# Side-chain requirements for a minibinder against a bacterial coiled-coil protein

The site on this coiled coil domain-containing protein from Betaproteobacteria mixes aromatic and aliphatic side chains with acidic and basic ones. A binder has to cover the nonpolar surface while leaving nearby charges paired or solvated.

Target sequence: MSQRAEYISKMETQLDKLNEKMSSLESAAQEAKEEARQTYKEEMGKLRVKSKGALAKLEELKASTEDSWETMVGDMEKMHDAFTHSFFSFFQVPSSGSGEKSAKAGHSDAPKKA

Starting minibinder, 78 residues: MRERERERERARRRAAIKARLQRQIQIMQQFIERIERALEELPGGEEEEAEELRFRLSTMREFKPILKEQYELMSELD

This is the structural model for those sequences.
């Protein structure tokens, strides 16, 4: 398999995995608690935009030639990175807004480094 | 020559992406550990909260390998 073909295949696999997870999160966003639901919807919108952009760049890369594809790799990598980053930002959203307490670390009387 | 500059640019771009992926993987692992503790400390009878935490945990555990595969892709194309 050529270097171009191998790259396209690996990138397509990664986008497929990200898009599958995005679809799963769309369902979860509709069922999320009200406290987090608006944030989930905003993040889903960003994910959809990034997904479409990354897929469009992949299609451009597939249509490229051996001479032109290296220039397009930069754009593809930027778009894929942006998609992954937006997806990652989704996972930073707290579920209930008050689920964890820093005081739990303060409640522990465990000695340092035993 | 332009070829040399393109190679350096690609290497720098891929190195930057790999560094971000590595940081994202670390943060994801920290969230996983936080969620695991929250599940263990959750009182019985909080089934709705437990289900949401399990969903987030499962999702993060699935997503982390995808980030690792991205890291490997960038390394293979150096």
């Amino acid at each position: 398999m050529s270097q171009r073909a191998e790259y396209i295949s690996k990138m397509e696999t990664q986008l497929d995995k990200l898009n599958e997870k995005m679809s799963s999160l769309e369902s979860a966003a509709q069922e999320a608690k009200e406290e987090a639901r608006q944030t989930y919807k905003e993040e889903m919108g960003k994910l959809r935009v990034k997904s479409k952009g990354a897929l469009a760049k992949l299609e451009e890369l597939k249509a490229s030639t051996e001479d032109s594809w290296e220039t397009m790799v930069g754009d593809m990598e930027k778009m894929h990175d942006a998609f992954t980053h937006s997806f990652f930002s989704f996972f930073q959203v707290p579920s209930s807004g008050s689920g964890e307490k820093s005081a739990k670390a303060g409640h522990s009387d465990a000695p340092k480094k035993a | 020559m332009r070829e040399r500059e393109r190679e350096r640019e690609r290497a720098r771009r891929r190195a930057a992406i790999k560094a971000r992926l590595q940081r994202q993987i670390q943060i994801m692992q920290q969230f996983i550990e936080r969620i695991e503790r929250a599940l263990e400390e959750l009182p019985g009878g909080e089934e709705e909260e437990a289900e949401e935490l399990r969903f987030r945990l499962s999702t993060m555990r699935e997503f982390k390998p995808i980030l690792k595969e991205q890291y490997e892709l960038m390394s293979e194309l150096d």

All structures are computed, and each change in binding reflects a model's assessment of the predicted interface, not a measurement.

Initially, binder helix 1 runs along target Glu70, Glu77, Asp81, His85 and Phe88, while helix 2 meets target Lys17, Leu18, Leu25, Phe87 and Phe91, among others. Each variant is made from, and compared with, the best design so far, called the parent sequence.

Variant 1. R56N shortens a helix 2 arginine that only grazes target Tyr40, Phe91 and Val93 to Ser95. Should it be adopted, the target is predicted to be held far more weakly. No reliable bound arrangement emerges. Asparagine may lack the necessary reach or charge, although the arginine's faint contacts do not explain so large a loss.

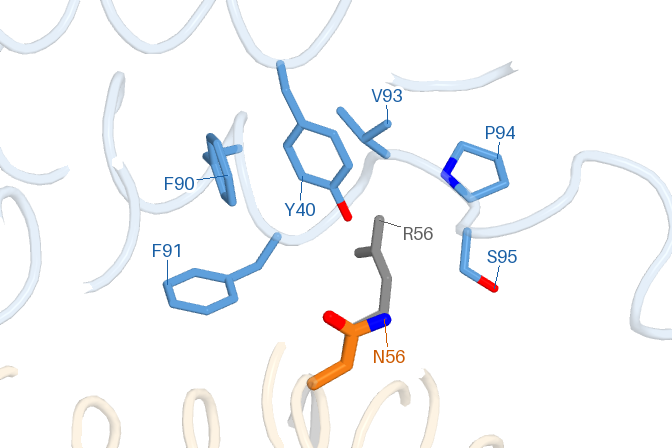
R56N beside target Tyr40, Phe91 and Val93, with the old side chain gray, the new one orange and target residues blue. The close-ups each come from a single predicted structure, whose polar contacts are dashed; the text goes by what most predictions agree on, which may be fewer bonds.

Variant 2. In Q24G+E52A+F63V+Q70F, the original Gln24 contacts target His85 and Phe88, and Glu52 touches target Ser95. Binder Phe63 lies against target Leu18, Phe87, Phe88 and Phe91, and Gln70 hydrogen-bonds to target His80. Predicted binding is sharply down on the parent sequence, and the binder cannot be placed with confidence. Lost aromatic packing and hydrogen bonds are plausible causes, but no substitution is isolated.

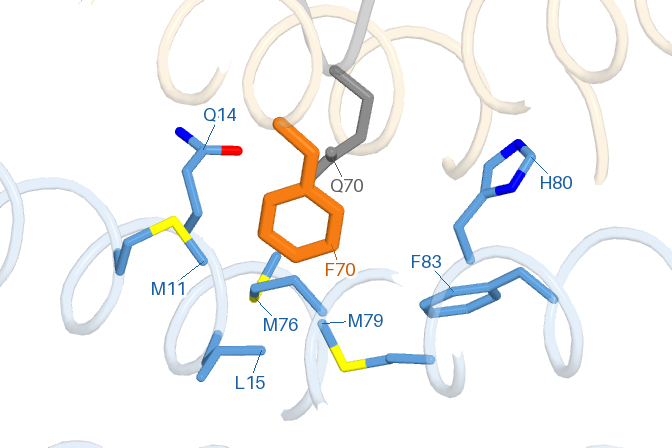
Q70F among target Met11, Gln14, His80 and Phe83.

Variant 3. R10L+R34G+R56N+T59M replaces Arg10, salt-bridged to target Glu70, and Thr59, which rests on target Phe91, along with the lightly engaged Arg56 and an Arg34 that has no steady target partner. The computed ranking places it far below the parent sequence. The complex is poorly defined. Because R56N has this effect alone, the result says little about the other substitutions.

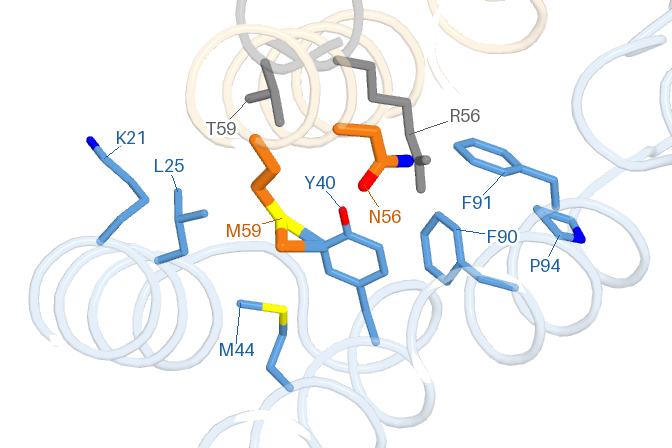
T59M and R56N with target Leu25, Tyr40 and Phe91.

Variant 4. F63Y adds a hydroxyl to the helix 2 ring surrounded by target Leu18, Phe87, Phe88 and Phe91. With this substitution, the target is expected to be held much more weakly. The model finds no dependable binding mode. A likely reason is that the hydroxyl crowds a nonpolar patch and gives up water without gaining a hydrogen-bond partner.

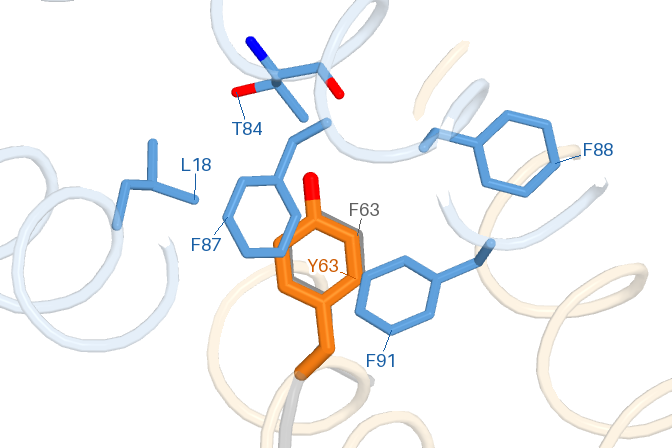
F63Y with target Leu18, Phe87, Phe88 and Phe91.

Variant 5. R13L+Q24E+F31Q alters helix 1, where Arg13 touches target Gly74 and pairs with Glu77, Gln24 contacts target His85 and Phe88, and Phe31 leans on target Gln92. Modelled binding is up, and this becomes the parent sequence. Leu13 lies against target Gly74 and Lys78, Glu24 keeps the glutamine's contacts, and Gln31 hydrogen-bonds to target Gln92. Binder Thr59 also reaches target Leu25, while Gln70 stops packing against target Gln14. Leucine may suit the lysine's aliphatic stem, and an amide the polar Gln92, but their contributions cannot be separated.

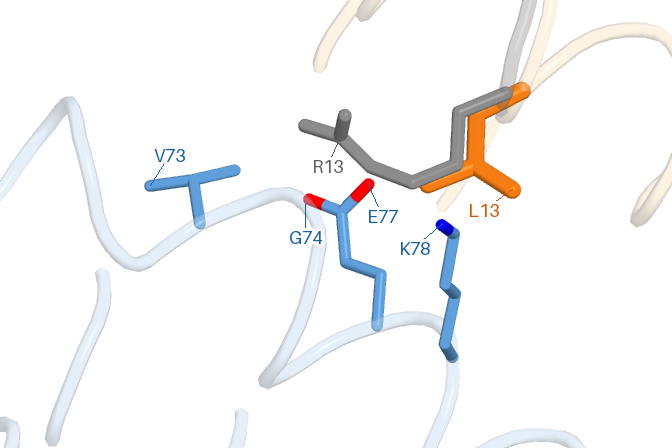
R13L with target Gly74, Glu77 and Lys78.

Variant 6. R20H replaces the helix 1 arginine that forms a salt bridge with target Asp81. The prediction puts it far beneath the parent sequence. No trustworthy complex is obtained. Histidine is shorter and mostly neutral, so it probably cannot maintain the ion pair.

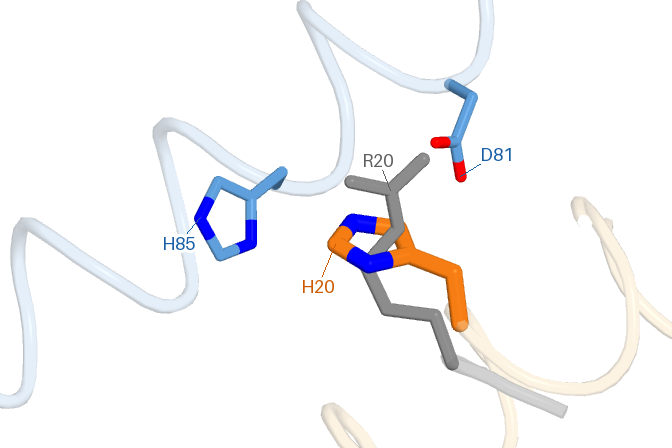
R20H near target Asp81 and His85.

Variant 7. R56A truncates Arg56, which in the current parent sequence hydrogen-bonds to the backbone of target Phe91 and Val93. If it is adopted, a far weaker hold on the target is predicted. The binder's position becomes uncertain. Together with R56N, this suggests that a long hydrogen-bond donor is needed to reach the backbone at the end of the target helix.

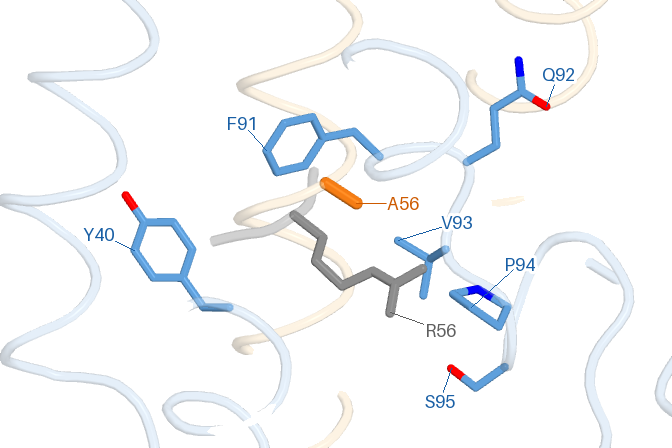
R56A with target Tyr40, Phe91 and Val93.

Variant 8. R6Q+E48K+E49R+E69Q changes Arg6, which lies on target Glu70 and Thr71; Glu48 and Glu49, which brush target Lys33; and Glu69, salt-bridged to target Lys17. Computed binding falls steeply relative to the parent sequence. Gln6 and Arg49 have no persistent contacts, Lys48 sits against target Lys33, and Gln69 keeps only a hydrogen bond to target Lys17. Binder Arg56 also loses its bond to target Val93. Removing acids near target lysines may be responsible.

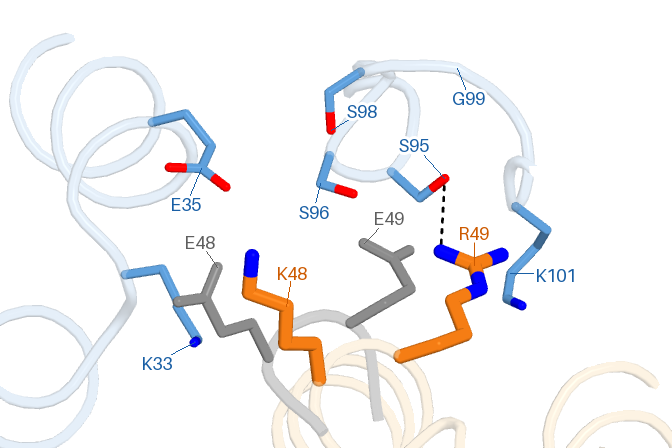
E49R and E48K near target Lys33, Glu35 and Lys101.

Variant 9. R14P+E48N+E49N removes the arginine paired with target Glu77 and the glutamates at the fringe of target Lys33. The model ranks it far below the parent sequence. None of the new residues engages the target steadily, and the binder shifts. Proline forfeits the salt bridge and may distort helix 1, although the asparagines could also contribute.

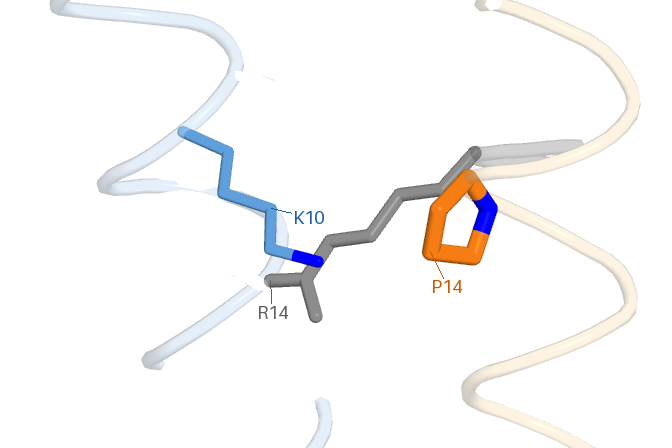
R14P with target Lys10.

Variant 10. E24S shortens the helix 1 residue that hydrogen-bonds to target His85 and lies against Phe88. Should serine take its place, the target is expected to be held far less tightly. Ser24 retains the hydrogen bond but misses target Phe88, the binder moves, and its Met28 loses target Phe91. The longer side chain therefore seems to supply packing that a hydrogen bond alone cannot replace.

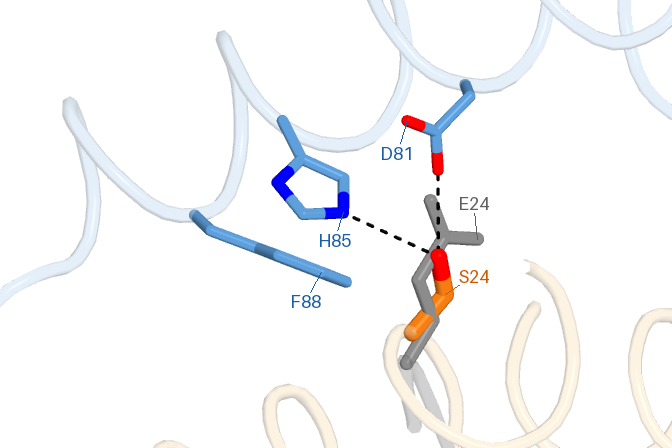
E24S with target Asp81, His85 and Phe88.

Variant 11. R6K+L13V+E41N+E69K affects Arg6 (on target Glu70 and Thr71), Leu13 (on target Gly74 and Lys78), the unengaged Glu41, and Glu69 (paired with target Lys17). Predicted binding drops greatly against the parent sequence. Lys6 only skims target Thr71, Val13 keeps just target Lys78, and Asn41 remains free. Lys69 touches target Gln14 but brings a positive charge close to Lys17. Repulsion and reduced packing probably combine.

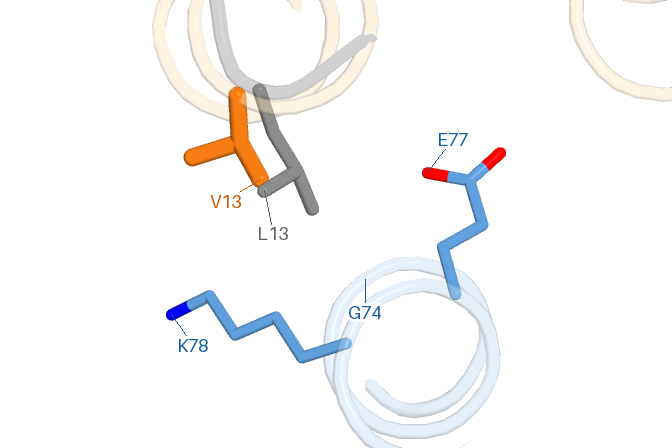
L13V with target Gly74, Glu77 and Lys78.

Variant 12. R10L replaces a helix 1 arginine that now rests on target Val73, without its initial salt bridge to Glu70. The computed ranking places it far above the parent sequence, and it is carried forward. Leu10 keeps the Val73 contact, and binder Glu52 gains one with target Lys33. Leucine probably covers the valine without the cost of partly burying an unpaired charge. In variant 3, R56N may have masked any such benefit.

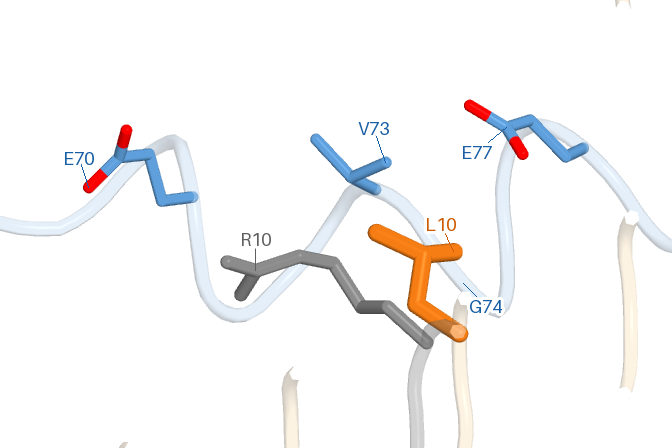
R10L with target Glu70, Val73 and Gly74.

Variant 13. T59L+M60L+E69D+L73F modifies helix 2. Thr59 touches target Leu25 and Phe91, Met60 also meets Phe91, Glu69 pairs with target Lys17, and Leu73 covers target Lys10, Met11 and Gln14. With these substitutions the target is predicted to be held more tightly, and all four enter the parent sequence. Both new leucines contact target Phe91, Asp69 preserves the salt bridge, and Phe73 additionally reaches target His80. Binder Gln31 gains a bond to the Phe91 backbone, while Phe55 trades target Ala29 and Tyr40 for Glu31 and Ala32. Broader nonpolar coverage is a plausible explanation for the set as a whole.

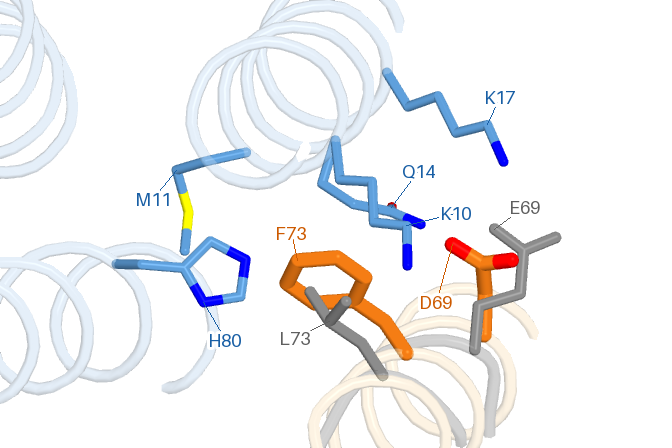
L73F and E69D with target Met11, Gln14, Lys17 and His80.

Variant 14. E3R+L10M+E24F+E52Q changes the unengaged Glu3, Leu10 (on target Val73), Glu24 (on target His85 and Phe88) and Glu52 (on target Lys33). Modelled binding is heavily down on the parent sequence. The binder repositions, bringing Met10 against target Trp69, Met72 and Met76. Phe24 meets target Thr84 and Phe88 without bonding to His85, Gln52 grazes target Thr39, and Arg3 stays free. The new packing apparently fails to offset lost hydrogen bonds, including that from binder Gln31 to target Phe91.

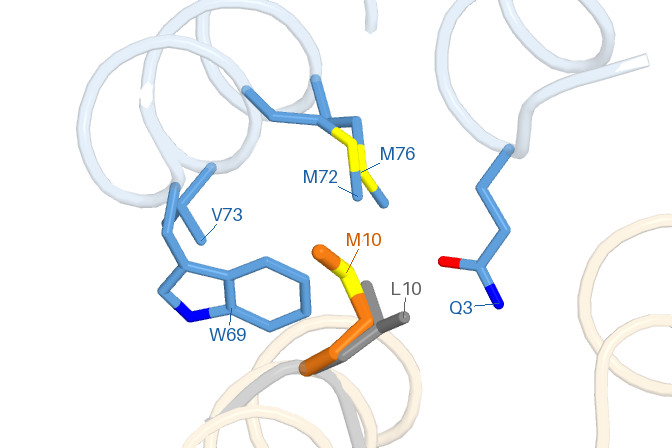
L10M with target Trp69, Met72, Val73 and Met76.

Variant 15. L10E+R56K+F63Y replaces Leu10 on target Val73, Arg56 at the backbone of target Phe91, and Phe63, now against target Lys21, Ser24, Leu25 and Phe91. The prediction sets it far below the parent sequence, with no well-defined complex. F63Y was damaging alone and may suffice, while a carboxylate beside valine could add to the cost. Whether lysine can stand in for Arg56 remains unresolved.

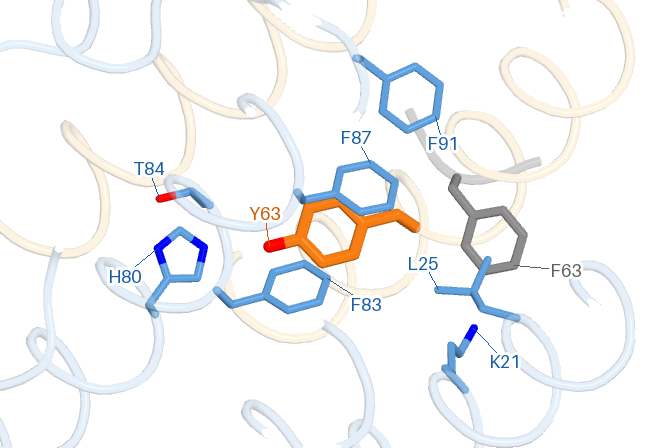
F63Y with target Lys21, Leu25, Phe87 and Phe91.

Variant 16. E62I replaces a helix 2 glutamate that hydrogen-bonds to target Ser24. Should it be adopted, the target is expected to be held more weakly. Ile62 makes only glancing contact with target Lys21, Ser24, Leu25 and Ala28. Binder Phe55 and Phe63 gain aromatic neighbours, but Gln31 loses its hydrogen bonds and Leu59 leaves target Phe91. Isoleucine seems to surrender a polar interaction without packing closely enough to compensate.

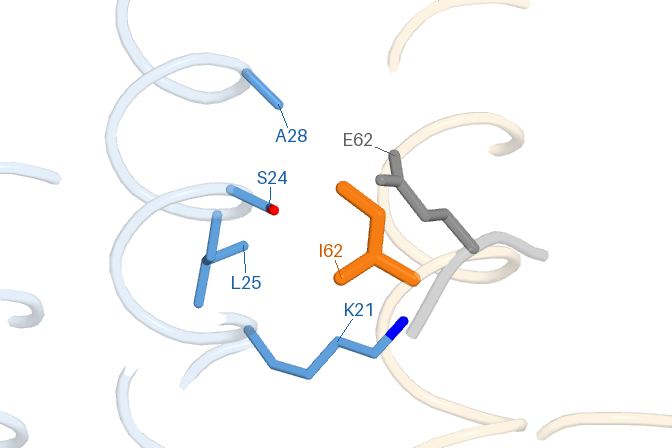
E62I with target Lys21, Ser24, Leu25 and Ala28.

Variant 17. E24Q+F55I+L59I+Q70L alters Glu24 (on target His85 and Phe88), Phe55 (on target Ala28, Glu31 and Ala32), Leu59 (on target Phe91) and Gln70, which hydrogen-bonds to target Gln14 and His80. It ranks far below the parent sequence in the model, which cannot settle on a placement. Glutamine at position 24 made the same contacts in the starting design, so the β-branched isoleucines or the loss of Gln70's bonds are likelier causes.

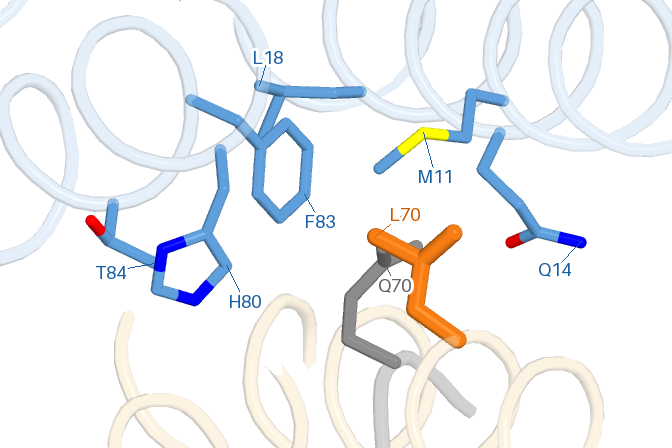
Q70L with target Gln14, Leu18, His80 and Thr84.

The best design overall is variant 13, which carries R10L+R13L+Q24E+F31Q+T59L+M60L+E69D+L73F. Its interface is confidently modelled, and its predicted binding is far better than that of the starting design.

Final sequence: MRERERERELARLRAAIKARLQREIQIMQQQIERIERALEELPGGEEEEAEELRFRLSLLREFKPILKDQYEFMSELD

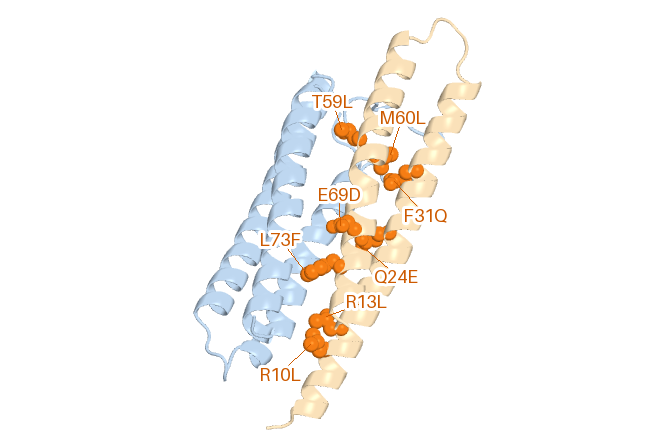
The final complex, with the target pale blue, the binder pale orange and side chains that differ from the start as orange spheres.

On binder helix 1, the predictions favor leucine at position 10 against target Val73, arginine at 20 for target Asp81, and a side chain at 24, such as glutamate, that both bonds to target His85 and reaches Phe88. On helix 2, they favor arginine at 56 for the backbone of target Phe91, a hydrogen-bonding glutamate at 62 for target Ser24, and phenylalanine at 63 against target Leu25 and Phe91. Single substitutions support each of these preferences.

Evidence from combined substitutions is less specific. It points to nonpolar binder residues at 13, 59 and 60, aromatic rings at 55 and 73, glutamines at 31 and 70, arginine at 14 for target Glu77, and an acid at 69 for target Lys17. The predictions disfavor shortening binder residues 20, 24 or 56, adding a hydroxyl at 63 and placing isoleucine at 62, and probably also proline within helix 1 and positive charges facing the target's lysines.